Tuning a minibinder against a DUF4384 domain-containing protein

A tryptophan sat midway along the site, on a strand of the target, a DUF4384 domain-containing protein from Pseudomonadota. An 82-residue minibinder faced this strand and its surroundings with its first and fourth helices. Nothing was measured: all structures and effects on binding were computed.

Target sequence: MEKDDTRRAMSYNAAVEAGLEPRTYEFKNVPEGVWAARLDFKVWSNKSAAGHLRCYFTSHADNSRYLLSAFRPTQPGSRRYSPKDDGIDFSQPGLNGQSFLLEVGRTAKGIVSWIGAEFDEDA

Starting binder: MKLPVEPGMPRSEKINRMYQMLDDQSDEIVRTSRSREEAYARARAFFEELLGSDAGKYFTPKELDEMQDIFMFFVLEDLAAQ

Predicted structure:
Amino acid sequence: MEKDDTRRAMSYNAAVEAGLEPRTYEFKNVPEGVWAARLDFKVWSNKSAAGHLRCYFTSHADNSRYLLSAFRPTQPGSRRYSPKDDGIDFSQPGLNGQSFLLEVGRTAKGIVSWIGAEFDEDA
Amino acid sequence: MKLPVEPGMPRSEKINRMYQMLDDQSDEIVRTSRSREEAYARARAFFEELLGSDAGKYFTPKELDEMQDIFMFFVLEDLAAQ
């Protein structure tokens, strides 16, 4: 019997009581500036009229987890699911596990602003 | 349960489709539950059904553990948004 069966026996509630809380993704306290991260997975959100692609990243610096959103194009051919009009299209297949240099800023009201992304070939 | 993946699918597509199913399921559970306790119980039951499926043919126990953790996070987020 593989040891991983024991791991599956632990319930969500038991994990929380043991201090093994489920890992979460931070979306408000995202670091400003340029930082390297691995794309973990993507989920399409249907909670907004325009729709958007939620991109889940793990920072290489400290393994913290962050959520950044790329908005669905509202016009045919207007732009990709990207922080930039001519940037990386995060809706394309095959990006999971790849590393990126992400640029993040904030608006005047302090709201997270995903500014740019580049492939991080050194990761 | 019917999984949203097939053997010939690229690995990243398999992963993304699983998380999409979990997010969709979280939304349904939270919208149709009468209480936080009911939502948690239904979410747990859904994932137990998933663990009893062919998911182990596609994903490692570590990957499934991660999916469960993140699924419960989806549920918590959806409950908080009500």
């Amino acid at each position: 019997m593989e040891k991983d069966d024991t791991r599956r026996a632990m319930s969500y509630n038991a994990a929380v009581e043991a201090g093994l809380e489920p890992r979460t993704y931070e979306f408000k306290n995202v670091p400003e500036g340029v930082w390297a991260a691995r794309l973990d997975f993507k989920v399409w959100s249907n909670k907004s009229a325009a729709g958007h692609l939620r991109c889940y990243f793990t920072s290489h610096a400290d393994n913290s987890r962050y959520l950044l959103s790329a908005f669905r194009p509202t016009q045919p051919g207007s732009r990709r699911y990207s922080p930039k009009d001519d940037g990386i299209d995060f809706s394309q297949p095959g990006l999971n596990g790849q590393s990126f240099l992400l640029e993040v800023g904030r608006t005047a009201k302090g709201i997270v602003s995903w500014i740019g992304a580049e492939f991080d070939e050194d990761a | 349960m019917k999984l949203p993946v097939e053997p010939g699918m690229p690995r990243s597509e398999k992963i993304n489709r699983m998380y999409q199913m979990l997010d969709d399921q979280s939304d349904e559970i939270v919208r149709t539950s009468r209480s936080r306790e009911e939502a948690y119980a239904r979410a747990r039951a859904f994932f137990e059904e998933l663990l009893g499926s062919d998911a182990g043919k596609y994903f490692t126990p570590k990957e499934l553990d991660e999916m469960q953790d993140i699924f419960m996070f989806f549920v918590l987020e959806d409950l908080a948004a009500q």

Each trial made one mutation in the current lead, the best binder up to that point.

Trial 1 introduced L76P, and predicted binding deteriorated relative to the starting design. The leucine, in helix 4, had only grazed target Y12, yet the mutant could not be placed reliably. Proline lacks a backbone amide hydrogen, so it probably disturbed the helix.

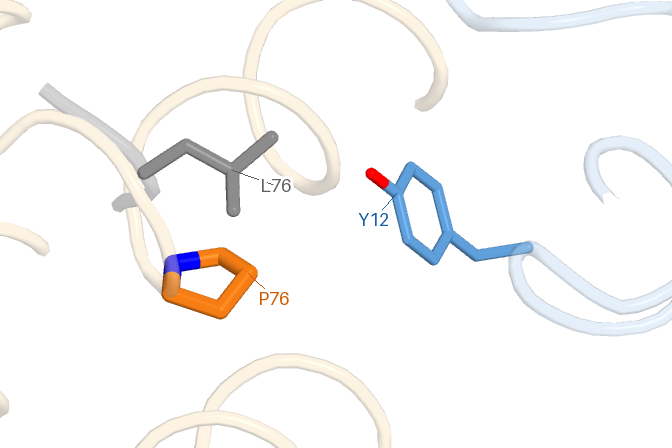
L76P overlaid on the earlier pose near target Y12, with the old side chain gray, the new one orange and target residues blue. Each close-up shows one of several predicted models, with close polar atoms joined by dashes; the text counts only contacts that most of the models share.

For the binder carrying E66D, modelled association was disfavored. The helix 4 glutamate had lain just within reach of target R65, and with aspartate no dependable complex emerged. Aspartate keeps the charge but is one carbon shorter, which suggested that reach mattered.

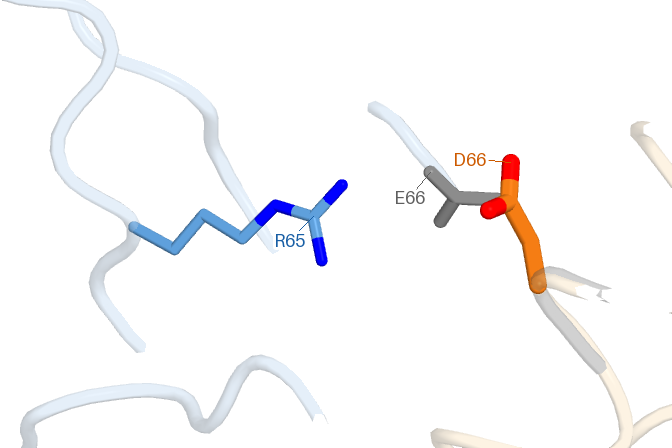
E66D overlaid on the earlier pose beside target R65.

Predicted binding under S12A was impaired. The helix 1 serine had rested against target N96, whereas the alanine mutant's placement was uncertain. Losing the hydroxyl may have left this target loop without a polar partner. The starting design remained the current lead.

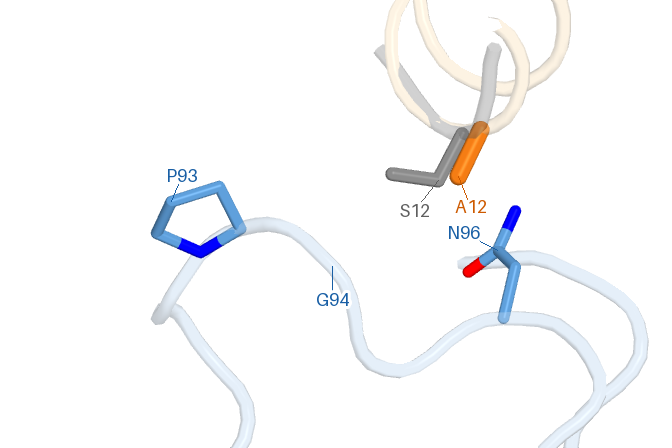
S12A overlaid on the earlier pose near target P93, G94 and N96.

The F73Q mutant was expected to bind more avidly, and became the current lead. In helix 4, phenylalanine had lain against target T24 and Y25. Glutamine kept the T24 contact and hydrogen-bonded to the backbone of Y25, which a phenyl ring cannot do. Elsewhere, the backbone of binder S12 gained a hydrogen bond to target N96, while binder F74 eased away from target F41. The added polar contacts plausibly outweighed the lost packing.

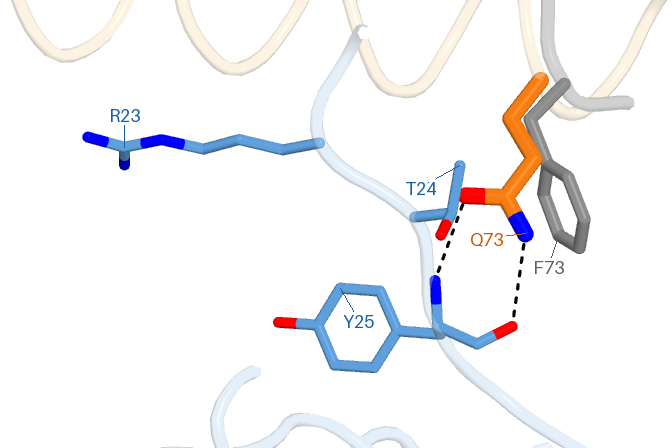
F73Q with target R23, T24 and Y25.

With F74I, the binder was expected to bind far less tightly. This helix 4 phenylalanine had only brushed target F41, V43, R54 and Y56, but isoleucine left no credible docking. Such light contacts hardly explained so large a loss; perhaps the flat ring filled space that a branched chain could not.

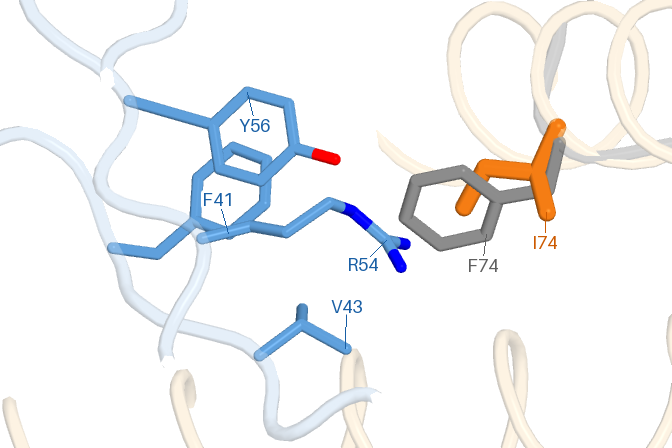
F74I overlaid on the earlier pose among target F41, V43, R54 and Y56.

The computed consequence of S12D was greatly strengthened binding, and it joined F73Q in the current lead. Serine had touched target N96 and bonded to it through its own backbone. Aspartate stayed against N96 but hydrogen-bonded to the backbone of target G94 instead, and binder D27 came against target K47. A carboxylate is a strong hydrogen-bond acceptor, so this loop seemed to reward the polarity that alanine had removed.

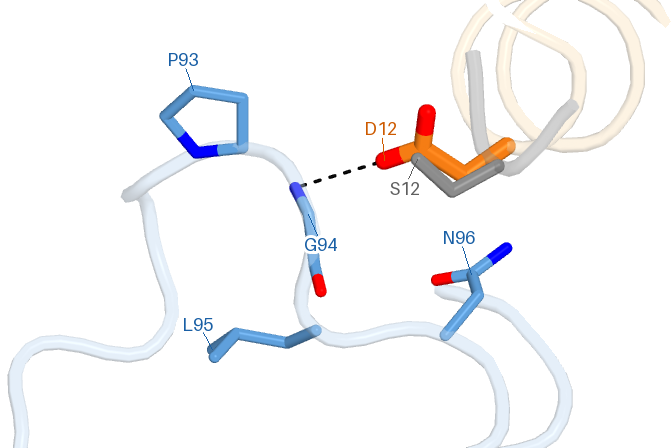
S12D with target P93, G94, L95 and N96.

Trial 7 introduced Q20F, and predicted binding deteriorated sharply. The helix 1 glutamine had leaned on the target's tryptophan, W44, and hydrogen-bonded to its backbone. Phenylalanine gave no trustworthy arrangement, probably because it could not supply that bond, although its bulk may also have interfered.

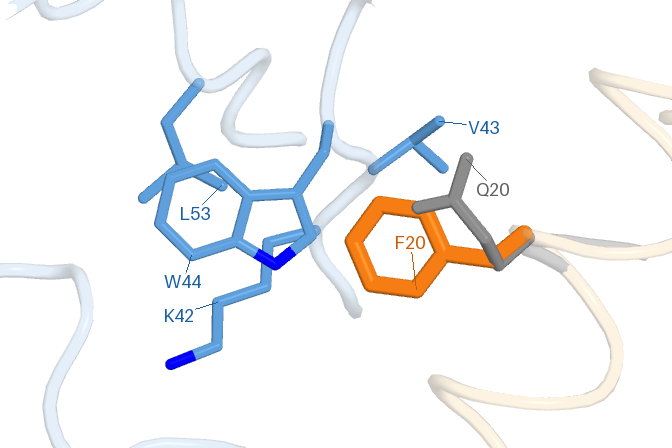
Q20F overlaid on the earlier pose near target K42, V43, W44 and L53.

For the binder carrying P61F, modelled association was strongly disfavored. The proline, early in helix 4, had scarcely met target E2, and the mutant had no well-defined position on the target. The contacts did not explain this. Proline often suits the first turn of a helix, so its role may have been structural.

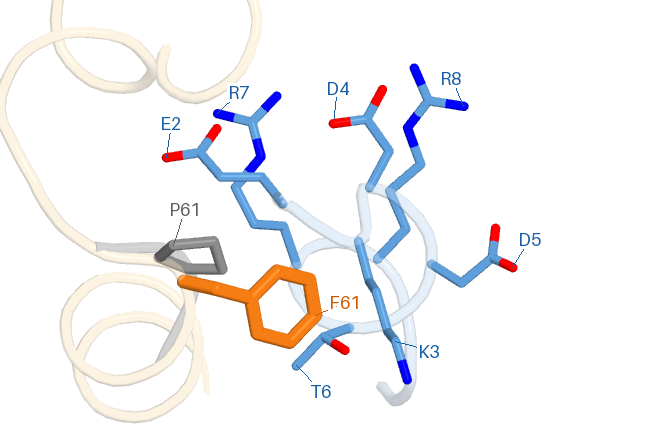
P61F overlaid on the earlier pose beside target residues E2 through R8.

Predicted binding under F74L was severely impaired. In the current lead the phenylalanine rested on target Y56; with leucine, the complex could not be modelled with confidence. Leucine is hydrophobic and suits helices well, so this result, alongside isoleucine's, pointed to a need for the aromatic ring.

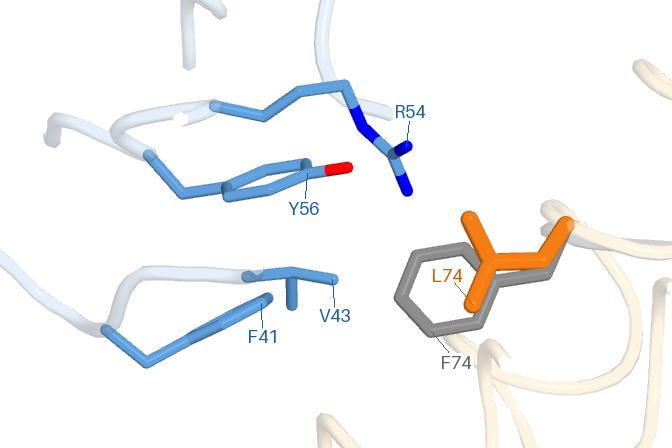
F74L overlaid on the earlier pose among target F41, V43, R54 and Y56.

The L76F mutant was expected to bind about as well as the current lead, and was not kept. Leucine had by now settled against target Y12, while phenylalanine met target A9 in a shifted pose. Binder D65 and D69 gained salt bridges to target R8, and binder Q68 also touched it, but binder D27 left target K47. These exchanges apparently balanced out, and the position seemed to tolerate a larger side chain better than a helix breaker.

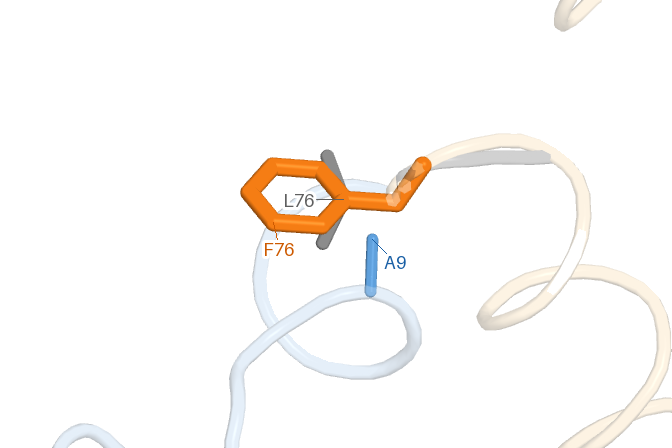
L76F near target A9, with the old binder overlaid on the new pose.

With D23Y, the binder was expected to bind more tightly, and the mutation was carried forward. The helix 1 aspartate had touched target V43 and formed a salt bridge with target R54. Tyrosine spread across target V43, S45, K47 and R54 and hydrogen-bonded to S45. Its ring likely suited the valine and the long hydrocarbon stems of lysine and arginine. As the pose shifted, binder Q20 reached V43 and binder E77 took over the salt bridge to R54, so the arginine still had an acidic partner.

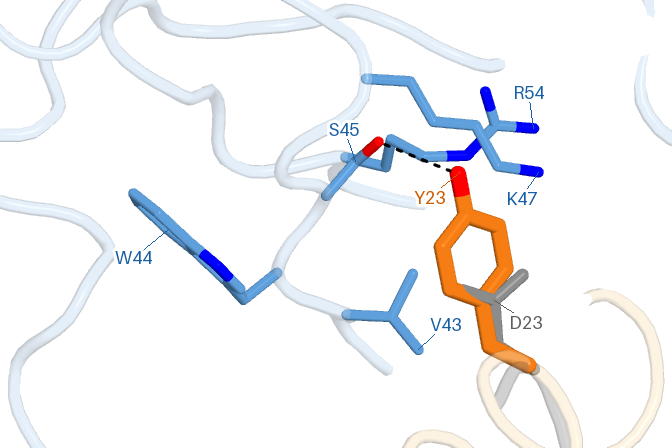
D23Y with target V43, W44, S45, K47 and R54.

The computed consequence of K62E was essentially preserved binding, and the current lead stood. Neither residue at this helix 4 position held a lasting contact with the target, which probably explained why reversing the charge mattered so little. A new contact between binder D65 and target S11 brought no evident benefit.

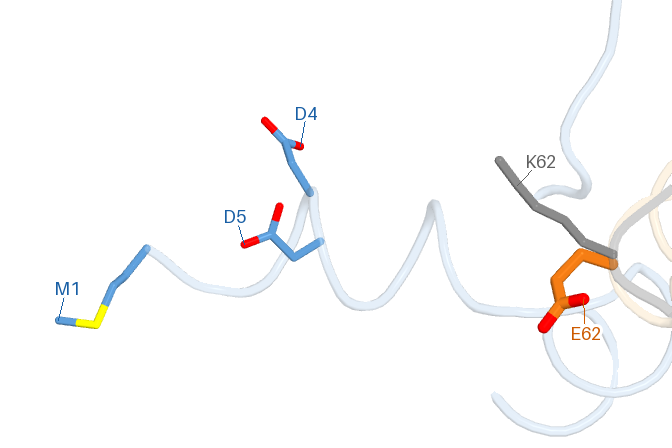
K62E with target M1, D4 and D5.

Trial 13 introduced Y19L, and predicted binding deteriorated greatly. Both side chains lay against target F41 from helix 1, but with leucine the binder moved. Binder N16 lost its hydrogen bond to the backbone of target K42, and binder I70 left target Y25. New contacts from binder Y40, F74 and L76 to target Y12, F41 and P22, respectively, did not compensate. The tyrosine ring may have held the helix in register with the strand.

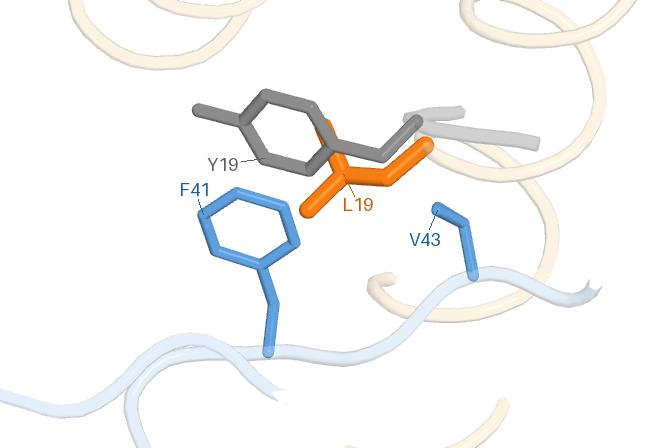
Y19L with target F41 and V43.

For the binder carrying F74Y, modelled association was on par with the current lead, which stayed in place. Phenylalanine had been skimming target F41 and Y56. Tyrosine pressed against Y56 and hydrogen-bonded to it, while binder Q20 lost contact with target V43. Given the isoleucine and leucine results, the ring appeared to be what counted, with no net gain from the hydroxyl.

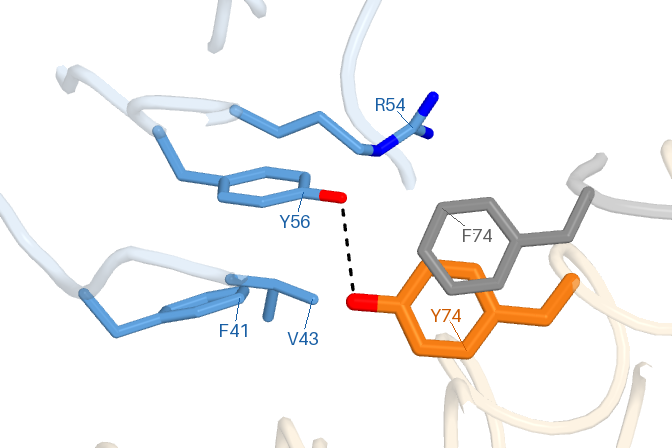
F74Y among target F41, V43, R54 and Y56.

Predicted binding under Q20I was heavily impaired. Glutamine had contacted target V43 and W44 and bonded to the W44 backbone, whereas isoleucine yielded no convincing complex. Because isoleucine is smaller than phenylalanine, the missing hydrogen bond looked a likelier common cause than bulk.

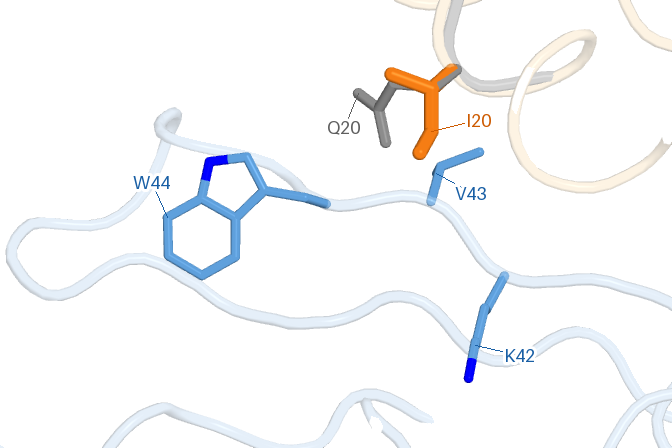
Q20I overlaid on the earlier pose near target K42, V43 and W44.

With D69E, the binder was expected to bind about as tightly, and the mutation was not retained. The helix 4 aspartate had formed a salt bridge with target R8 and a hydrogen bond to the backbone of target Y12. In a shifted pose, the longer glutamate lay against target R23 and paired with its charge. One arginine apparently served about as well as the other.

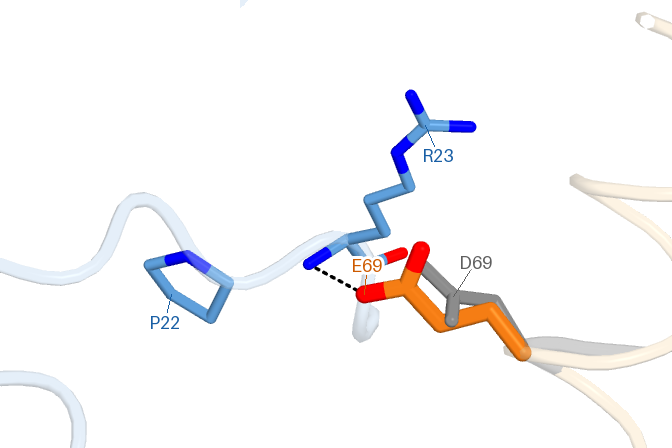
D69E near target P22 and R23, with the old binder overlaid on the new pose.

The computed consequence of Q20V was greatly weakened binding. Valine kept glutamine's contact with target V43 but lost both the packing and the backbone hydrogen bond at target W44. The binder shifted, and a new salt bridge from binder E66 to target R23 did not make up the difference. All three hydrophobic replacements thus suggested that position 20 needed glutamine's polar tip.

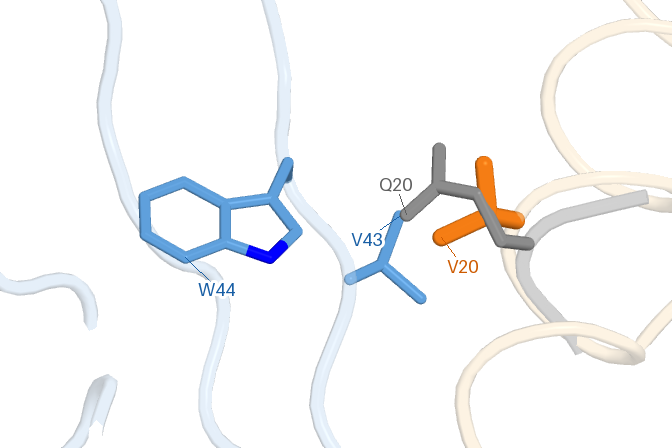
Q20V with target V43 and W44.

The best design overall carried F73Q, S12D and D23Y. It was predicted to bind far better than the start, with a confidently modelled interface.

Final binder: MKLPVEPGMPRDEKINRMYQMLYDQSDEIVRTSRSREEAYARARAFFEELLGSDAGKYFTPKELDEMQDIFMQFVLEDLAAQ

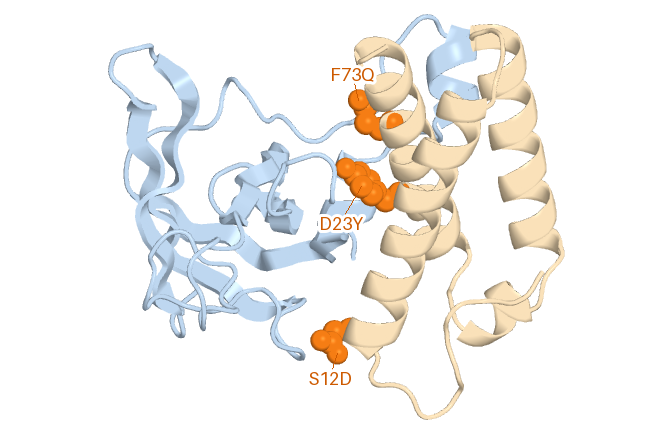
The final complex, with the target pale blue, the binder pale orange and the side chains from S12D, D23Y and F73Q as orange spheres.

Along helix 1, the predictions favored a binder that combined aromatic packing with hydrogen bonds to the target's backbone. Binder D12, N16 and Q20 supplied those bonds to target G94, K42 and W44, respectively, although N16 was never varied. Tyrosine was preferred at position 19, against target F41, and at position 23, across target V43, S45, K47 and R54.

Along helix 4, they favored an aromatic ring at 74 near target Y56, and glutamine over phenylalanine at 73 beside target T24, though its bond to target Y25 did not persist in the final model. Glutamate was preferred at 66, facing target R65, while either acid served at 69 and either leucine or phenylalanine at 76. Untested contacts completed the interface: binder I70 on target Y25 and F41, binder M72 on target Y12, and binder acids D27, E77 and D78 around target K47 and R54. The predictions argued against hydrophobic residues at 20, aliphatic replacements for the rings at 19 and 74, alanine at 12, phenylalanine in place of proline at 61, and proline at 76.